# Mutating a minibinder against a bacterial 4,5-dioxygenase

Our target was a bacterial 4,5-dioxygenase: MNEPSSNNEPRRPVNTHKAYHAHVYFEQETLEFARQLCTEAGERFNLRVGRFHEKPVGPHPKWSCQISFGTADFDQLVPWLDEHRQGLSILIHGLTGNDLEDHTRYAYFLGDPVELDVSMFAAQ

The starting minibinder was: EIYLTKKDYDKFYEETKKKGLYSAFEILDALFGPKDEVPYSEILEYFKKYETEKYIKFLEDFVERVIQ

Co-folded model of the target and the binder:
């Protein structure tokens, strides 16, 4: 019986959506680094950077800040984040109008994955 | 000119979380960032860039309830 290679297909970031969010996860000890990283990303690529949340919010179980970007920025921003994140985990997800799919099917991680709380999306 | 304040931002968070429309909050969060208030016209224009009618409708209904 063959190993089911389709179960092991590597998840890769592919640029198939019109809009994305990146969520940079951090803790108190790494807050200032995350601030510099997100601020530089916003300035370098002319992107909006959200509030630095020093508490879990929504599906995010850690402290986080988001960077909003689109199709045109994906190929430059995503590799740049991966190169400069220095061990922080970063969620990249599409924005399709379906919050559950956006945070499951259309989500992937740079660095260590973070387990999202998607229970709120069942109420859509 | 109508503005949404940080209080409105916090209430928007709670309502979007309750209704399972959290991406609408994240769209607002990107525009607000560290600000204490943002003009509604800028918020609406920004929401329209995402072209998702349910987020736009939610925002419009929210503002009607909260600002009035």
């Amino acid at each position: 019986m063959n190993e089911p290679s389709s179960n092991n297909e590597p998840r890769r970031p592919v640029n198939t959506h019109k809009a994305y969010h990146a969520h940079v996860y951090f803790e108190q000890e790494t807050l200032e680094f995350a601030r510099q990283l997100c601020t530089e990303a916003g300035e370098r690529f002319n992107l909006r950077v959200g509030r630095f949340h020093e508490k879990p919010v929504g599906p995010h179980p850690k402290w986080s800040c988001q960077i909003s970007f689109g199709t045109a920025d994906f190929d430059q921003l995503v590799p740049w984040l991966d190169e400069h994140r220095q061990g922080l985990s970063i969620l990249i997800h599409g924005l399709t109008g379906n919050d559950l799919e956006d945070h499951t099917r259309y989500a992937y991680f740079l660095g260590d994955p973070v387990e999202l709380d998607v229970s709120m999306f069942a109420a859509q | 000119e109508i503005y949404l304040t940080k209080k409105d931002y916090d209430k928007f968070y709670e309502e979007t979380k309750k209704k399972g429309l959290y991406s609408a909050f994240e769209i607002l969060d990107a525009l607000f960032g560290p600000k204490d208030e943002v003009p509604y016209s800028e918020i609406l224009e920004y929401f329209k860039k995402y072209e998702t009618e349910k987020y736009i409708k939610f925002l419009e209904d929210f503002v009607e309830r909260v600002i009035q």

All the structures here were modeled, so take every effect on binding as a prediction rather than a measurement.

## Tyr55Thr

The Tyr55Thr mutant was built from the starting design, our template until something bettered it, and was predicted to be a far weaker binder. In the binder's fourth helix, Tyr55 had rested against target Gly97 and hydrogen-bonded to target Asp99. Threonine kept a hydroxyl but was probably too short to deliver it, and the mutant had no reliable placement on the target.

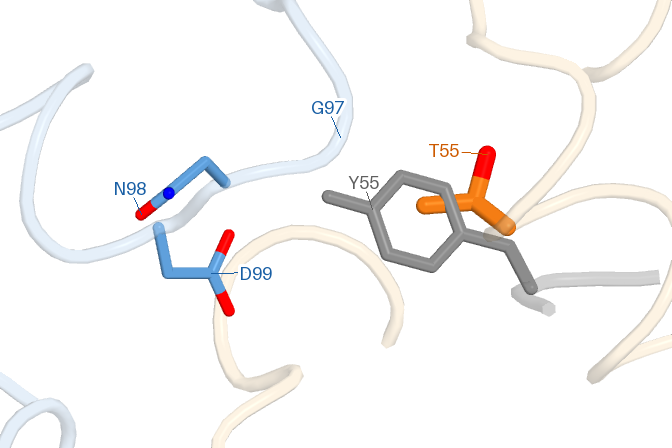
Tyr55Thr near target Gly97, Asn98 and Asp99, with the old side chain gray, the new one orange and target residues blue. Dashes in these pictures mark polar contacts in a single prediction; the discussion ignores those that don't recur across predictions.

## Leu21Phe and Leu31Gln

Predicted affinity after Leu21Phe and Leu31Gln fell sharply. The binder's loop residue Leu21 had only grazed target Asp99, while Leu31, in the second helix, had leaned on target Arg48. No convincing complex emerged. Extra bulk in the loop or a polar amide at a packing site could have been responsible, but we could not separate them.

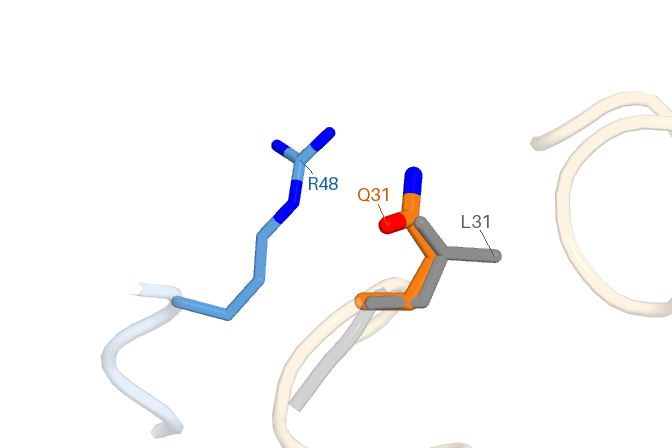
Leu31Gln beside target Arg48.

## Glu26Tyr

With Glu26Tyr, the binder's modeled hold loosened greatly. From the second helix, Glu26 had hydrogen-bonded to target His21 and His60 and touched His23, while its backbone bonded to target Gln66. The mutant's position was uncertain, suggesting that this template did not readily accommodate a large ring among those histidines.

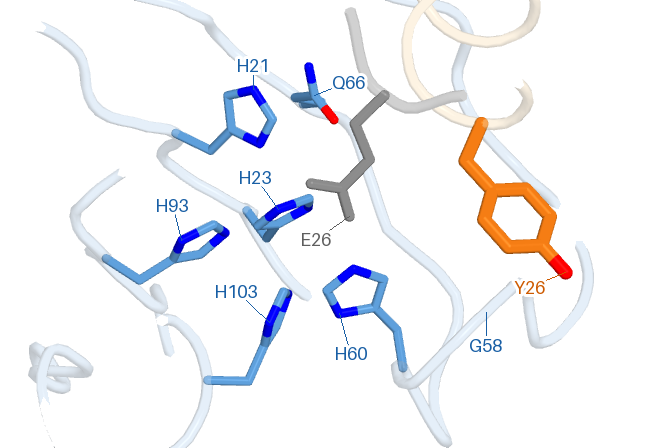
Glu26Tyr among target His21, His23, His60 and Gln66.

## Tyr46Gln

The Tyr46Gln mutant, made from the same template, came out as the weaker binder in the prediction. Tyr46, in the binder's third helix, had lain against target Arg48. An aromatic ring offers arginine a broad face that glutamine probably could not replace, although the mutant gave no dependable complex to inspect.

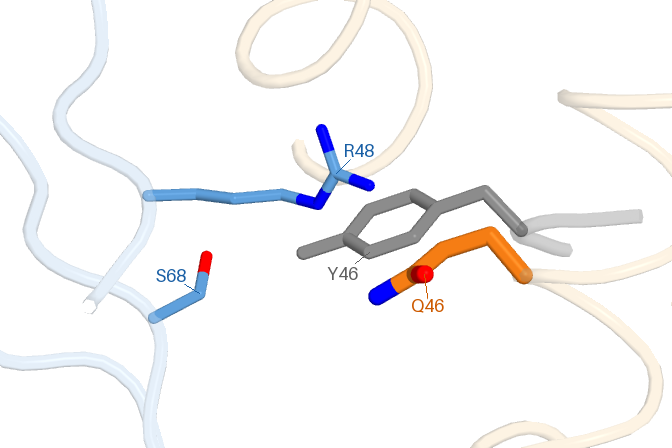
Tyr46Gln near target Arg48 and Ser68.

## Ser23Tyr and Pro34Tyr

Computed affinity after Ser23Tyr and Pro34Tyr was much reduced. Ser23, early in the second helix, had hydrogen-bonded to target Asp99 through both side chain and backbone, and the binder's loop residue Pro34 had brushed target Arg51. The mutant found no clear binding position. Crowding at 23 and a less rigid loop at 34 were both plausible causes.

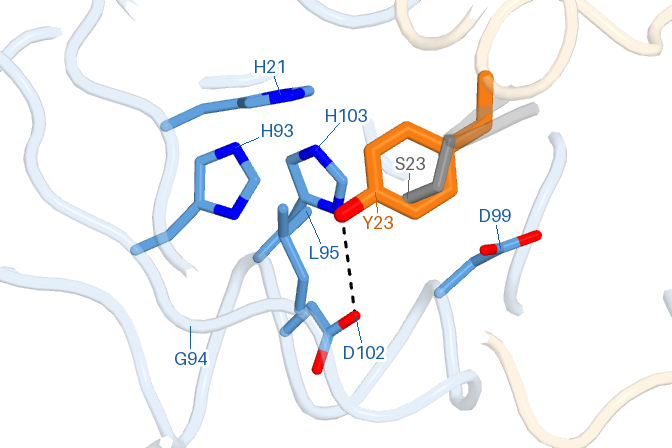
Ser23Tyr near target Leu95, Asp99 and Asp102.

## Gly20Met and Leu31Asp

With Gly20Met and Leu31Asp, the predicted grip became far looser, and the binder could not be placed with confidence. Its loop residue Gly20 had made a backbone hydrogen bond to target Gln124, and its Leu31 had contacted target Arg48. You might expect aspartate to suit an arginine, but lost nonpolar packing, or the loss of glycine's backbone freedom, may have outweighed that attraction.

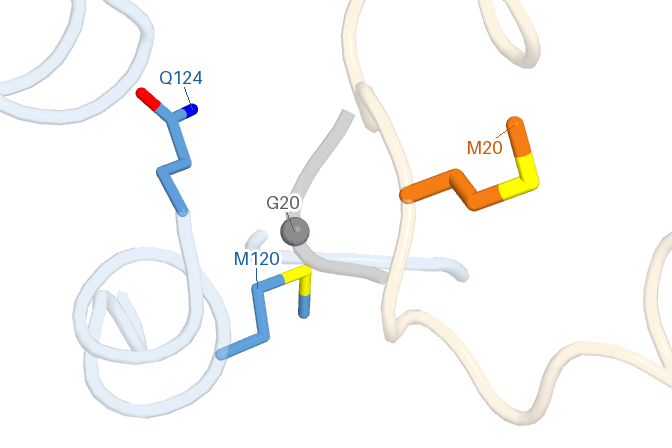
Gly20Met near target Met120 and Gln124, with the mutant laid onto the template's pose.

## Lys18Tyr and Gly20Asn

The mutant carrying Lys18Tyr and Gly20Asn was expected to bind far more weakly than the template. Binder Lys18, in the first helix, had lacked a steady partner, whereas Gly20 had its backbone bond to target Gln124. Again no trustworthy complex formed. Two setbacks involving Gly20 hinted that the loop preferred glycine, though each included another mutation.

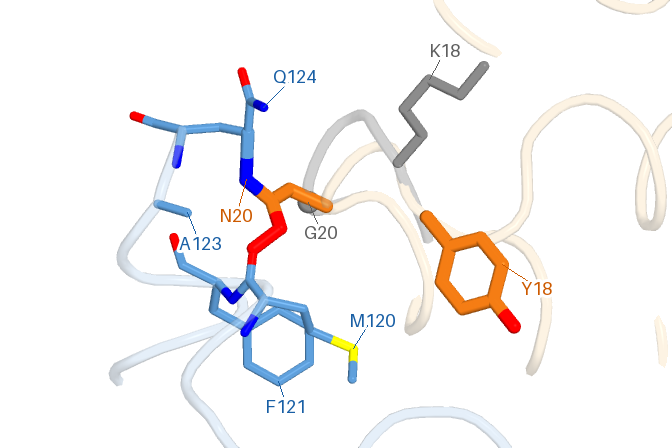
Lys18Tyr and Gly20Asn with target Met120, Phe121, Ala123 and Gln124.

## Leu21Asn and Glu26Tyr

Predicted affinity after Leu21Asn and Glu26Tyr improved greatly, and this mutant became the template. Tyr26 gave up glutamate's hydrogen bonds to the histidines, nestled against target His23, Val57, His60 and Gln66, and kept the backbone bond to Gln66. Binder Phe25 also reached target Val57, and binder Lys54 formed a salt bridge with target Asp99, although some contacts were lost, including binder Tyr13's bond to target Gly58.

Now recall that Glu26Tyr alone had fared very badly, so Asn21 made the difference for this tyrosine. Yet Asn21, like the leucine, only skimmed target Asp99, and its contacts did not explain the rescue. Perhaps it let the loop and the adjoining helix settle differently.

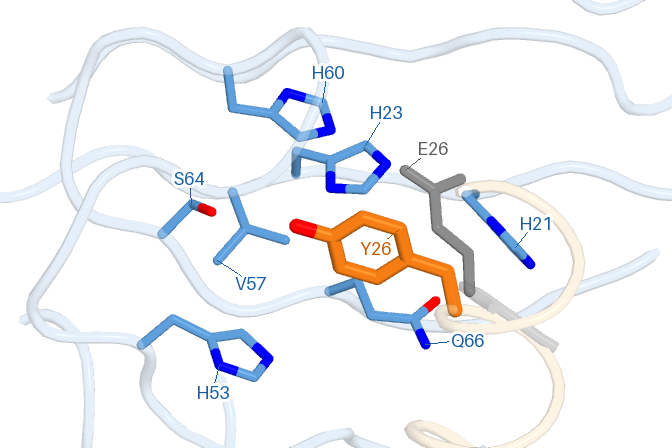
Glu26Tyr among target His23, Val57, His60 and Gln66.

## Tyr26Thr

With Tyr26Thr, the new template's modeled hold loosened. Threonine retained the backbone bond to target Gln66 but none of the ring's packing. Binder Phe25 also left target Val57, and binder Lys54 lost its salt bridge. New hydrogen bonds from binder Tyr13 and Tyr22 apparently did not make up for the emptier pocket.

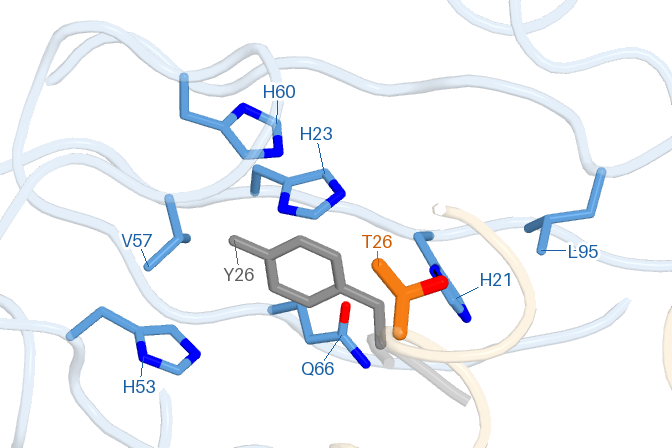
Tyr26Thr near target His23, Val57, His60 and Gln66.

## Asp29Phe

The Asp29Phe mutant was predicted to be by far the weaker binder, with no settled place on the target. In the template's second helix, Asp29 had sat against target Gly50 and hydrogen-bonded to target His53 and the backbone of Arg51. A phenyl ring could make neither bond and was probably too bulky for this polar spot.

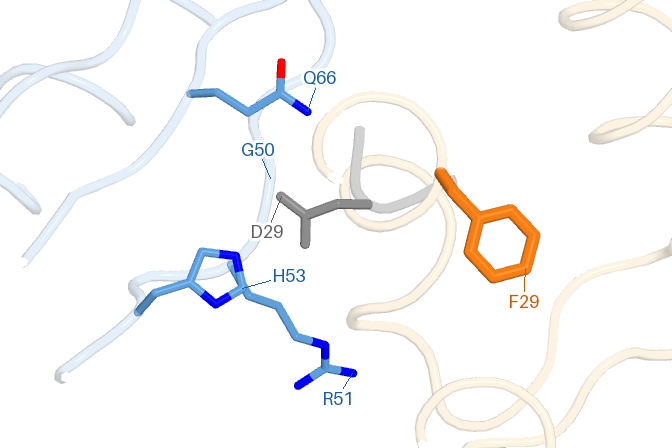
Asp29Phe near target Gly50, Arg51 and His53, with the mutant laid onto the template's pose.

## Lys35Glu

Computed affinity after Lys35Glu improved, and the mutation joined the template. In a binder loop, Lys35 had held a positive charge close to target Arg48. Glutamate removed that likely repulsion and kept the backbone bond to target Arg51, without forming a salt bridge itself. Nearby, binder Ala30 met target Arg48, binder Asp36 gained a salt bridge to target Arg51, and a backbone bond to that arginine passed from binder Gly33 to Phe32.

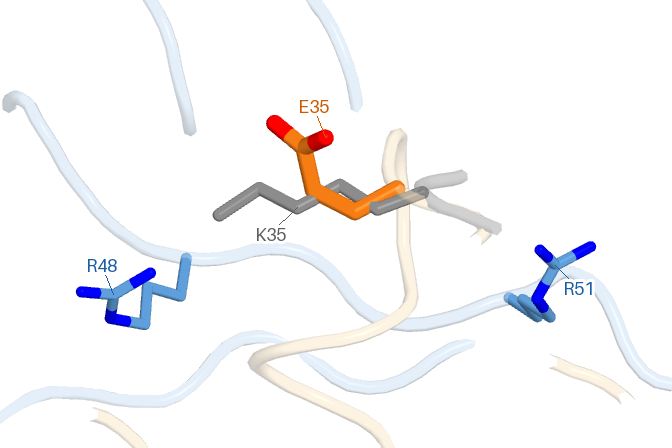
Lys35Glu beside target Arg48 and Arg51.

## Tyr9Trp

With Tyr9Trp, the predicted hold slackened dramatically. Tyr9, in the first helix, had pressed against target Arg51, but tryptophan made no lasting contact. The binder shifted, picking up some new contacts while its Lys6, Tyr13 and Tyr22 lost packing against target Arg51, Val57 and Gly58, respectively. The larger ring may not have fitted the original arrangement.

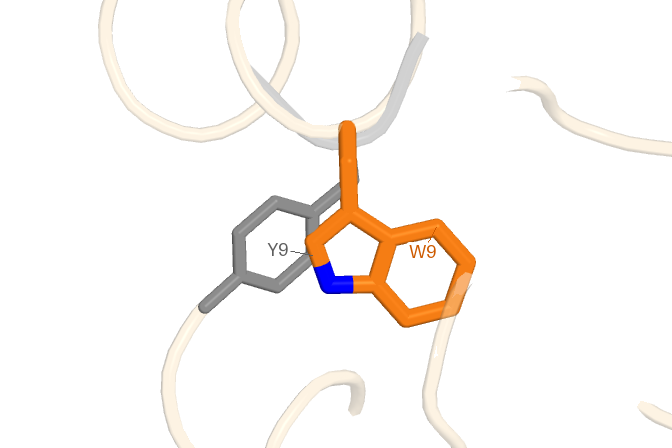
Tyr9Trp, with the old binder laid onto the new pose and no target residue close enough to draw.

## Lys6Leu

The Lys6Leu mutant was modeled as a much weaker binder than the template. Lys6, also in the first helix, had packed against target Arg51 despite their like charges, whereas leucine hardly reached it. The salt bridges from binder Asp36 and Lys54 disappeared too. So removing a like charge was no guarantee of improvement, and here lysine's reach seemed to matter more.

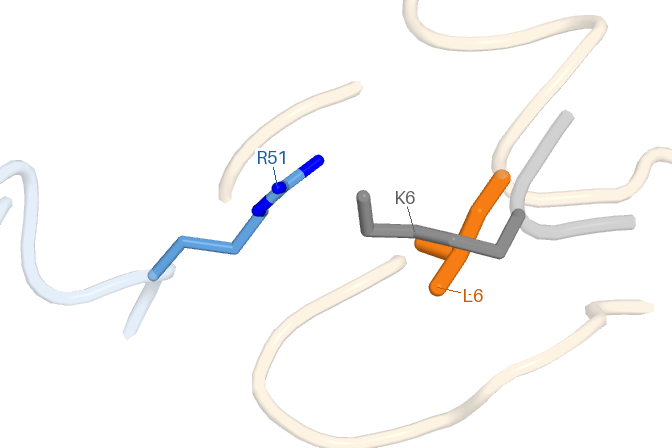
Lys6Leu beside target Arg51.

## Tyr26Glu

Expected affinity after Tyr26Glu dropped steeply. The restored glutamate hydrogen-bonded to target His21, His23 and His60, but target Val57 lost its packing with binder positions 13, 25 and 26. With Asn21 present, filling this pocket with a ring appeared more valuable than supplying hydrogen bonds, consistent with the threonine result.

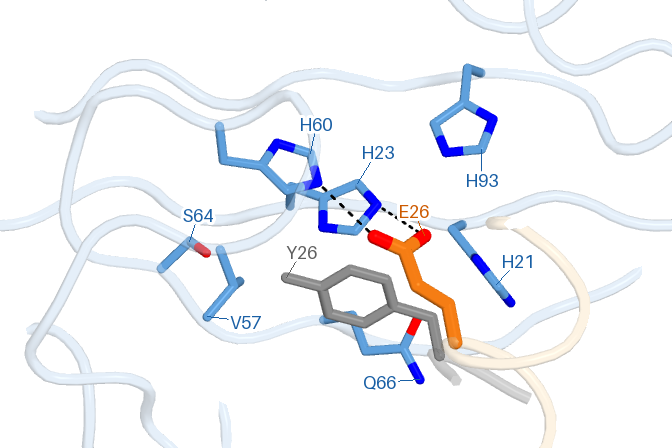
Tyr26Glu among target His21, His23, Val57 and His60.

## Thr52Gln

With Thr52Gln, the computed grip weakened severely, leaving no well-defined complex. Thr52, in the loop before the binder's fourth helix, had made only glancing contact with target Gly97, too little to explain the loss. Threonine often caps the start of a helix, so its role may have been structural.

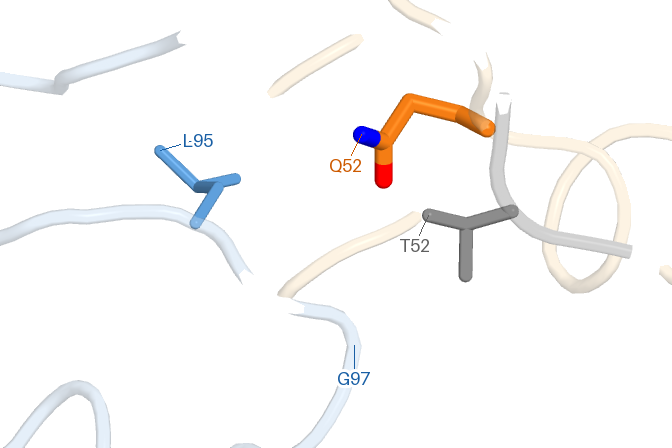
Thr52Gln near target Leu95 and Gly97, with the mutant laid onto the template's pose.

## Ala30Gly and Lys49Glu

Built from the same template, the mutant with Ala30Gly and Lys49Glu was predicted to bind far less well. Ala30 had rested on target Arg48, while glycine merely brushed target Gly50, Gln66 and Ser68. In the third helix, position 49 went from no steady contact to a faint one with target Lys18. Binder Phe32 and Glu35 lost their backbone bonds to target Arg51. Glycine may have loosened the second helix, but neither mutation was tested alone.

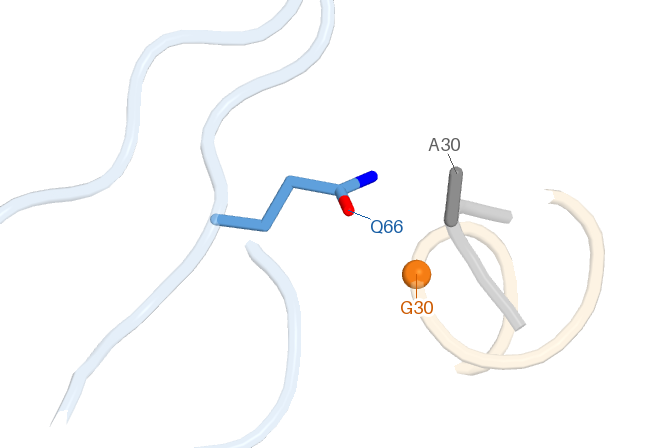
Ala30Gly near target Gln66, with the old binder laid onto the new pose.

## Ser23Asn

Predicted affinity after Ser23Asn improved, and the mutation was kept. Serine had hydrogen-bonded to target Asp99. Asparagine did so too, added a bond to target Asp102, and packed against target Leu95 and Asp99, while binder Tyr22 gained contact with target Phe121. The slightly longer amide seemed well sized to reach both aspartates.

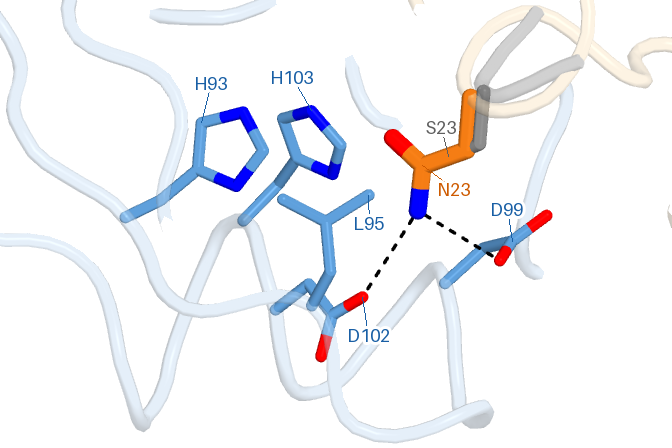
Ser23Asn near target Leu95, Asp99 and Asp102.

## Leu21Asn, Ser23Asn, Glu26Tyr and Lys35Glu together

The best design carried these four mutations and was predicted to bind far better than the start, in a confidently modeled complex.

Its sequence was: EIYLTKKDYDKFYEETKKKGNYNAFYILDALFGPEDEVPYSEILEYFKKYETEKYIKFLEDFVERVIQ

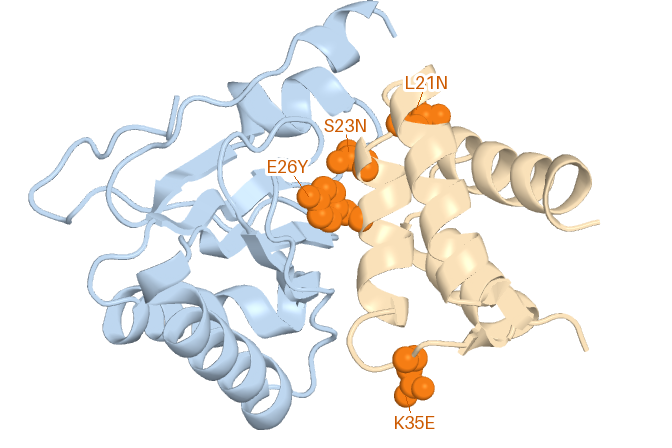
The whole final complex, with the target pale blue, the binder pale orange and side chains that differ from the start as orange spheres.

So what did this target want? The predictions favored an interface centered on the binder's second helix: tyrosine at 26 among the target's histidines, provided asparagine occupied 21; a small amide at 23 facing target Asp99 and Asp102; and aspartate at 29 for target Arg51 and His53. Binder Tyr22 and Phe25 added aromatic packing around target Val57.

Around target Arg48 and Arg51, they favored an acidic binder loop at 35 and 36, with packing from binder Lys6, Tyr9 and Tyr46, and probably Ala30 and Leu31. Toward target Asp99, binder Lys54 supplied a positive charge and Tyr55 a long hydrogen-bonding side chain.

They disfavored shrinking the binder's tyrosines at 26, 46 and 55, enlarging the one at 9, putting a nonpolar ring at 29, and using leucine at 6 or glutamine at 52. Replacing Gly20 or putting a bulky ring at 23 also looked risky, though that evidence came only from double mutants.